Q: The target is ejaculatory bulb-specific protein 3-like isoform X1 from Belonocnema kinseyi.

Target sequence: MNCKLIFGFLTILATLDIFATQDVTKMLQNRTLVQRQINCALDRVPCDALGNQIKGLIMETIANSCRRCSQKHVKMSKQVIEFMQDNYPKEFREIIQHTINKLNQQG

Starting nanobody, numbered sequentially like the target: EVQLVESGGGLVQPGGSLRLSCAASGGISIFTVMGWFRQAPGKEREFVAAILVGFGIGAYADSVKGRFTISADNSKNTAYLQMNSLKPEDTAVYYCAKRRGINRLDWGQGTLVTVSS

A model of the two together, with the target as the first chain:
């Protein structure tokens, strides 16, 4: 196995934590950004780096009850969930249903 | 260790209804996913329904949509499967499951549902 490929993979993983370096409050106010991330989570469009990180957090929350989440990620997840329930209730329900169905098709 | 105790199976005529219950002895959080799978004789176990307990959001297999409803009572650590308009094809052993990871589920012992005239 090539060590450079392994190192490159680890570097990509480190950069995927974009969510931790951005202001969640500002991101949630950008409706175009939010709608794009919703569509990515539903597998309707390709995800960017932020979208892939969000999908991973959704999966960890649903598949693992967020047991691997840092306290920071738990706090951010609650904030995002409350916002989604208040402003995008249909899309929130759809994302959860979609993720559950993917889990049960995979396993 | 989580223990799952199912109840509510039995014999019912086509078009009838049954309500399955599954009590979990372990902790349940708002992010817990519980659900039901079933296995008919000679077939592989298949997904029926699951619920994200704290939010009451259910997902269903196509074969049961509109006929089955999954719900949960967080205060009782219990999930329920209301099965309406039952068909002979619904005959199976129904297993309660609690999601523990991407490829890991905790299972109950199963309860038999027989739908026959």
């Amino acid at each position: 196995m090539n060590c450079k490929l392994i190192f490159g993979f680890l570097t990509i993983l480190a950069t995927l934590d974009i969510f931790a370096t951005q202001d969640v409050t500002k991101m949630l106010q950008n409706r175009t950004l939010v709608q794009r991330q919703i569509n990515c989570a539903l597998d309707r469009v390709p995800c960017d780096a932020l979208g892939n990180q969000i999908k991973g957090l959704i999966m960890e929350t649903i598949a693992n009850s967020c047991r691997r989440c840092s306290q920071k990620h738990v706090k951010m997840s609650k904030q995002v969930i409350e916002f989604m329930q208040d402003n995008y209730p249909k899309e929130f329900r759809e994302i959860i249903q979609h993720t559950i169905n993917k889990l049960n098709q995979q396993g | 260790e989580v223990q799952l105790v199912e109840s509510g199976g039995g014999l019912v005529q086509p078009g009838g209804s049954l309500r399955l219950s599954c009590a979990a002895s372990g902790g349940i959080s708002i992010f817990t996913v519980m659900g039901w799978f079933r296995q008919a004789p000679g077939k592989e176990r298949e997904f029926v329904a699951a619920i994200l307990v704290g939010f009451g959001i259910g997902a269903y297999a196509d074969s049961v949509k509109g006929r089955f409803t999954i719900s949960a009572d967080n205060s009782k650590n219990t999930a329920y499967l209301q099965m309406n308009s039952l068909k002979p094809e619904d005959t199976a052993v129904y297993y309660c499951a609690k999601r523990r990871g991407i490829n890991r589920l905790d299972w109950g012992q199963g309860t038999l549902v027989t739908v026959s005239s």

A: All structures and effects on binding here are a model's predictions, plausible estimates rather than measurements.

Q: What does R to K at position 99, in the binder's CDR3, do?

A: Predicted binding is greatly reduced. R99 lies against the target's A63 and L103 and hydrogen-bonds to its N104, whereas the lysine design cannot be placed reliably. Lysine keeps the charge, so arginine's reach and broad hydrogen-bonding tip probably matter.

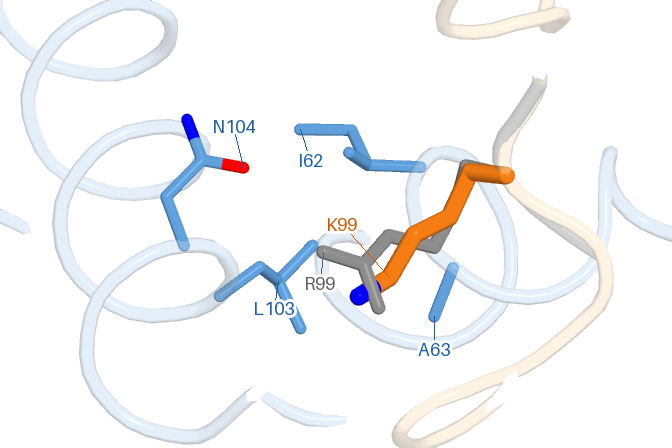
R to K at position 99 near target A63, L103 and N104, with the old side chain gray, the new one orange and target residues blue. Only one of the repeated predictions is pictured each time, with dashes for its possible hydrogen bonds; the description keeps to bonds found in a majority of the models.

Q: And A to G at position 59, in CDR2?

A: It scores below the starting design. The alanine methyl sits against the target's Q97 and I100, which glycine only grazes. Binder I57 also loses target Q97, and binder I102 loses target M59, so this small side chain may help seat the interface.

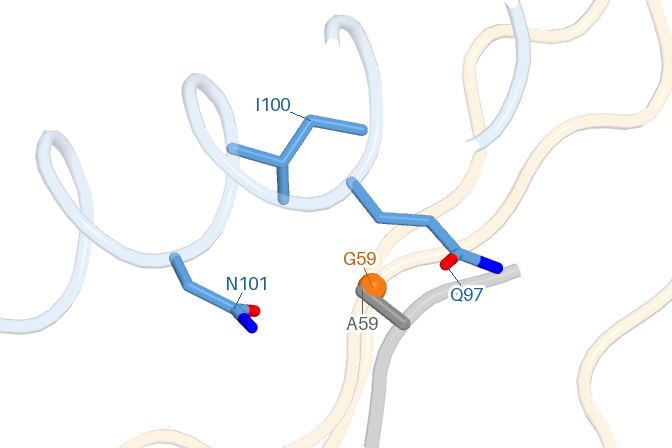
A to G at position 59, with target Q97, I100 and N101.

Q: What about F to A at position 31 in CDR1, together with R to F at position 100 in CDR3?

A: The pair is strongly disfavored by the calculation. F31 covers the target's T61, S65, C66 and I81, while alanine makes only glancing contact. F100 keeps the backbone hydrogen bond to target R67 and adds side-chain contact there. Losing the ring at 31 is a plausible cause, but the two effects cannot be separated.

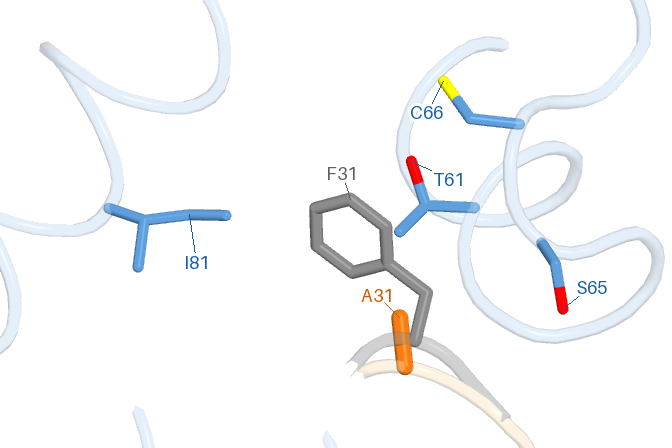
F to A at position 31, with target T61, S65, C66 and I81.

Q: How does A to G at position 50, in CDR2, fare?

A: Predicted binding is essentially unchanged, and the starting design remains the current lead. A50 only brushes the target's I100 and N104, and glycine still brushes I100. Binder I57 loses its contact with target Q97, at little apparent cost.

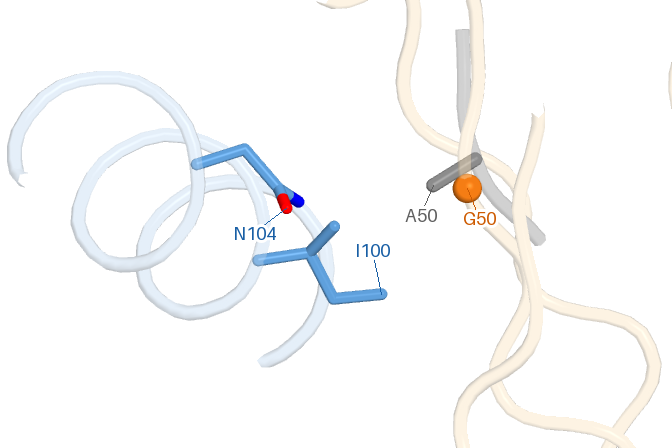
A to G at position 50, with target I100 and N104.

Q: What happens with T to D at position 32, in CDR1?

A: This is expected to hurt a great deal. Aspartate turns a faint contact with target S65 into a hydrogen bond, but binder R100 loses its backbone bond to target R67, and binder K98 comes near that same positive residue. The disturbance to CDR3 seems to outweigh the new bond.

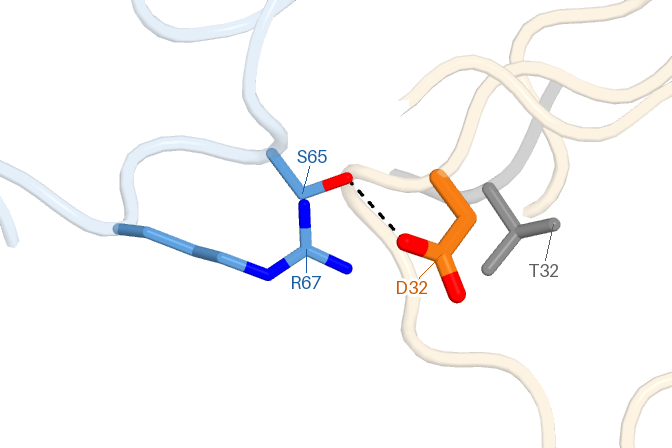
T to D at position 32, with target S65 and R67.

Q: And G to Q at position 54 in CDR2, with I to Y at position 102 in CDR3?

A: This design scores above the start and becomes the current lead, carrying both substitutions forward. I102 touches the target's M59 and L103. Tyrosine spreads across M59, E60, A63 and N64 and hydrogen-bonds to E60, although binder V33 loosens from target I62. Position 54 has no lasting target contact either way, which points toward the tyrosine without isolating it.

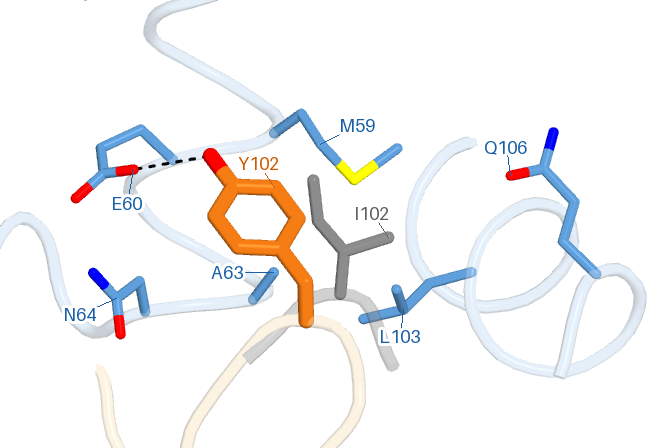
I to Y at position 102, with target M59, E60, A63, N64, L103 and Q106.

Q: What does V to L at position 33, in CDR1, do?

A: It is disfavored by the calculation. Valine grazes target I62, whereas leucine meets T99 and I100 and the binder shifts. Framework residues gain contacts, including a hydrogen bond from R45 to target N104, but binder F31, F47 and L52 lose target S65, N104 and I62, respectively. The longer side chain seems not to fit the original arrangement.

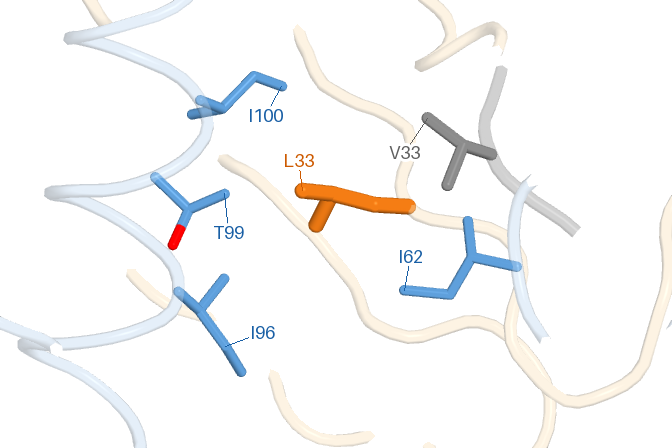
V to L at position 33, with target I62, I96, T99 and I100.

Q: How about Y to L at position 102?

A: Predicted binding is reduced. Leucine keeps the target's M59 and A63 but gives up N64 and E60, including the hydrogen bond. This partly polar patch appears to want more than a hydrophobic side chain.

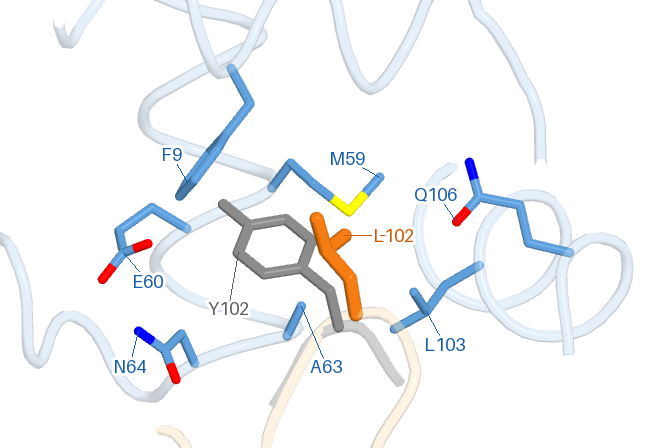
Y to L at position 102, with target M59, E60, A63 and N64 among the residues drawn.

Q: And G to I at position 101, in CDR3?

A: It scores far below the current lead. G101 forms a backbone-to-backbone hydrogen bond with target A63, while isoleucine only skims A63, N64 and R67. Binder F31 also loses target I81. Having no side chain probably lets the loop come close enough for that bond.

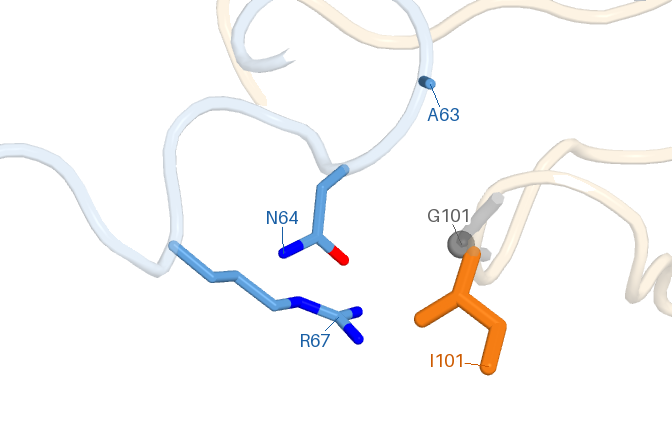
G to I at position 101, with target A63, N64 and R67.

Q: What about Y to N at position 102?

A: The calculation strongly disfavors it and finds no dependable binding arrangement. Asparagine can form hydrogen bonds, but it presumably lacks the reach and surface with which tyrosine bonds to target E60 while covering M59 and A63.

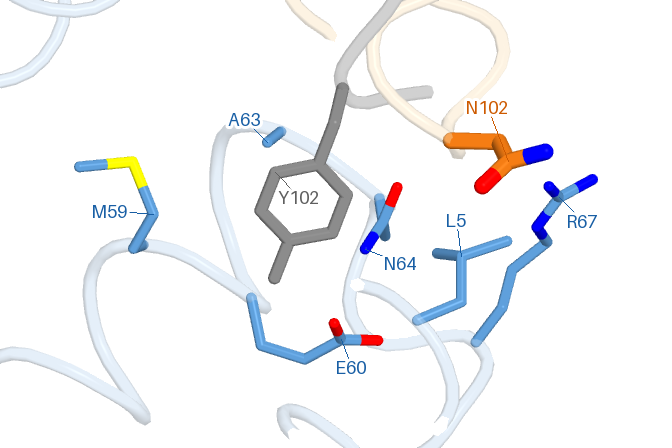
Y to N at position 102, with target M59, E60, A63 and N64 among the residues drawn.

Q: What does T to D at position 32 do now that the binder carries Q54 and Y102?

A: Here it is expected to help, and it joins the current lead. Neither threonine nor aspartate holds a steady target contact in this background. Binder V33 regains target I62, while F31 loses target T61, S65 and C66. These contacts do not explain the gain, but the reversal shows that a substitution's predicted effect can depend on the rest of the binder.

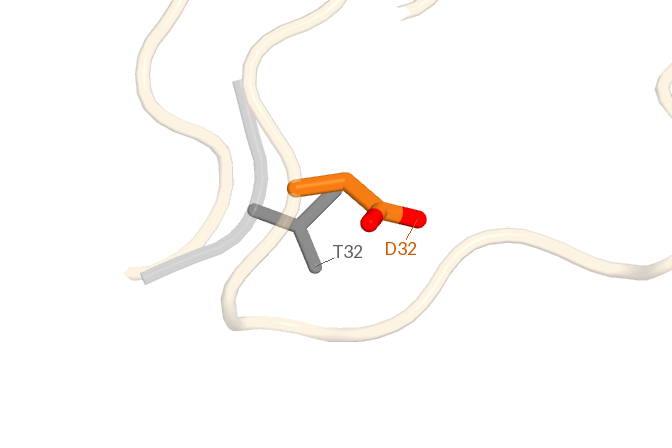
T to D at position 32, with no target residue near enough to be drawn.

Q: And I to S at position 57 with G to A at position 58, both in CDR2?

A: Predicted binding is sharply reduced, with no trustworthy placement of the binder. In the current lead, I57 rests on the target's F92, R93, I96 and Q97, and the G58 backbone hydrogen-bonds to Q97. Serine removes hydrophobic bulk and alanine may constrain the backbone, so either or both could be responsible.

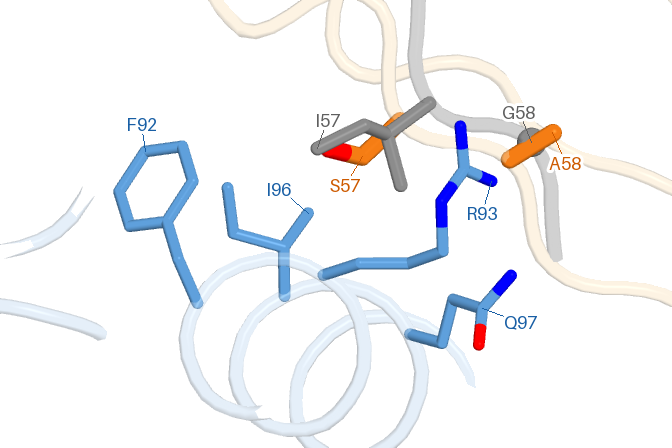
I to S at position 57 and G to A at position 58, overlaid on the earlier design's pose, with target F92, R93, I96 and Q97.

Q: How does V to L at position 33 fare with D32 beside it?

A: It is expected to hurt badly. Valine sits against target I62, but leucine contacts I100 instead and the binder adopts a different pose. In both backgrounds, then, the extra length appears to displace the binder.

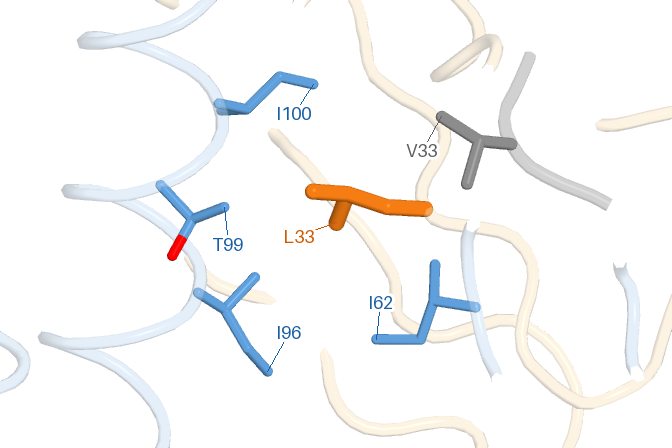
V to L at position 33, with target I62, I96, T99 and I100.

Q: What about L to I at position 52, in CDR2?

A: This design scores far below the current lead. Leucine rests against target I96, while isoleucine only brushes T61, I62 and I96. Binder F31 gains a backbone hydrogen bond to target S65, but F55 loses target Q85 and I57 loses target Q97. Branching next to the backbone may unsettle the loop.

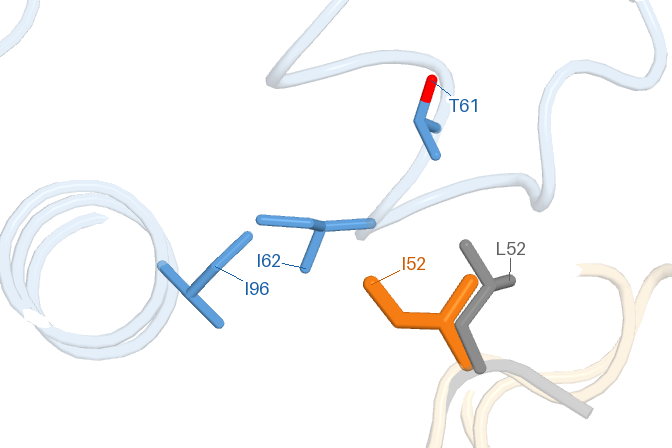
L to I at position 52, with the old binder overlaid on the new pose and target T61, I62 and I96 drawn.

Q: And L to A at position 52?

A: Predicted binding is improved, and A52 is kept in the current lead. Alanine makes only light contact with the target's I62, I96 and I100, and binder F55 loses target Q85. However, binder F31 gains the backbone bond to target S65, and Y102 now lies against target R68 and hydrogen-bonds to it. Less bulk here may let the other loops settle better.

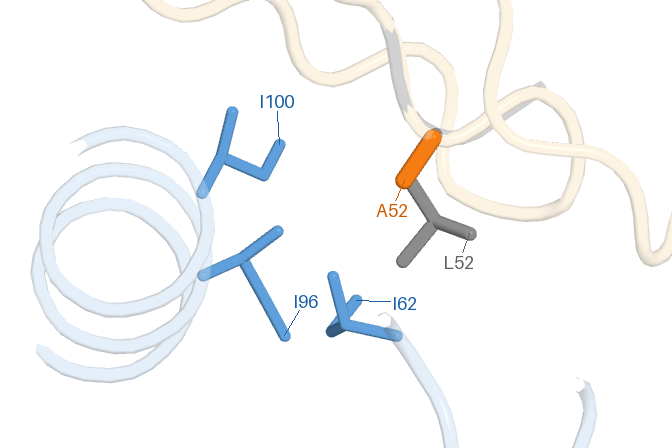
L to A at position 52, with target I62, I96 and I100.

Q: What happens with I to R at position 30 in CDR1, plus A to L at position 52?

A: The combination is heavily disfavored by the calculation, which cannot settle on a complex. I30 has no stable target contact, and A52 has only light ones. Restoring leucine undoes the previous gain, but the earlier L52 design still had a defined pose, so R30 probably adds harm that the contacts do not explain.

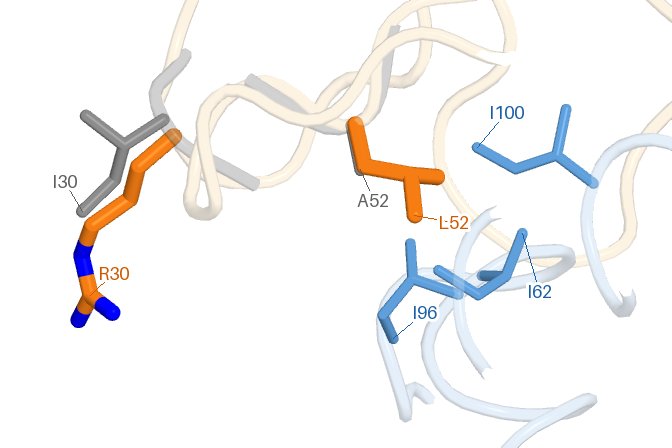
A to L at position 52 and I to R at position 30, overlaid on the earlier design's pose, with target I62, I96 and I100.

Q: How about Y to K at position 102?

A: It is expected to hurt. Tyrosine spans the target's M59, E60, A63, N64 and R68, with hydrogen bonds to E60 and R68. Lysine could in principle pair with E60, yet it contacts only target L103. A flexible positive chain seems a poor replacement for the ring and its hydroxyl.

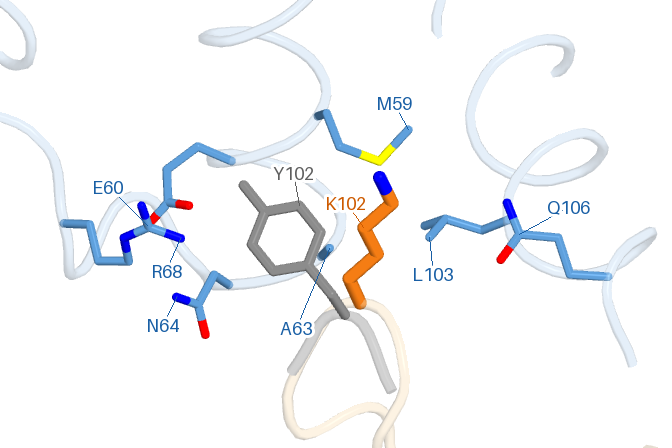
Y to K at position 102, with target M59, E60, A63, N64, R68, L103 and Q106.

Q: And A to G at position 52, with R to F at position 99?

A: Predicted binding is much reduced, and the binder has no reliable position. Glycine removes the methyl near target I62, I96 and I100, and phenylalanine cannot make R99's hydrogen bond to target N104. The earlier lysine result casts suspicion on position 99, though G52 may contribute too.

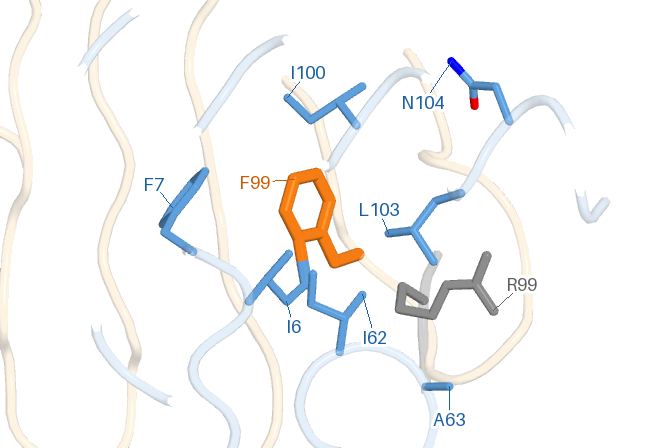
R to F at position 99, with target A63, L103 and N104 among the residues drawn.

Q: Which design comes out best overall?

A: The one carrying T to D at position 32, L to A at 52, G to Q at 54 and I to Y at 102. It scores far above the start, and its interface is predicted with confidence.

Its sequence: EVQLVESGGGLVQPGGSLRLSCAASGGISIFDVMGWFRQAPGKEREFVAAIAVQFGIGAYADSVKGRFTISADNSKNTAYLQMNSLKPEDTAVYYCAKRRGYNRLDWGQGTLVTVSS

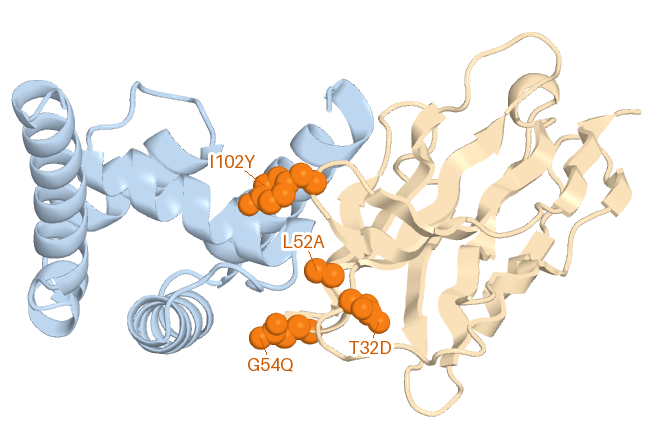
The whole final complex, with the target pale blue, the binder pale orange and side chains that differ from the start as orange spheres.

Q: What does this target want from a binder?

A: In CDR3, the predictions favor arginine at 99 to reach target N104, and glycine at 101 for the backbone bond to target A63, beside the backbone bond from 100 to target R67. At 102 they favor tyrosine, whose ring and hydroxyl suit the mixed surface of target M59, E60, A63, N64 and R68 better than leucine, asparagine or lysine.

In CDR2, the modelled interface uses hydrophobic F55 and I57 against the target's F92 and I96, the G58 backbone against target Q97, and the A59 methyl against target Q97 and I100. Alanine is preferred at 52, and valine at 33 in CDR1. Binder F31 bonds to target S65 through its backbone, and framework F37 and F47 flank target N104. D32 is favored only in the background with Q54 and Y102, and the contribution of Q54 is unresolved.

The predictions argue against lengthening 33, isoleucine at 52 or 101, stripping the methyl from 59, and replacing R99, even with another positive residue.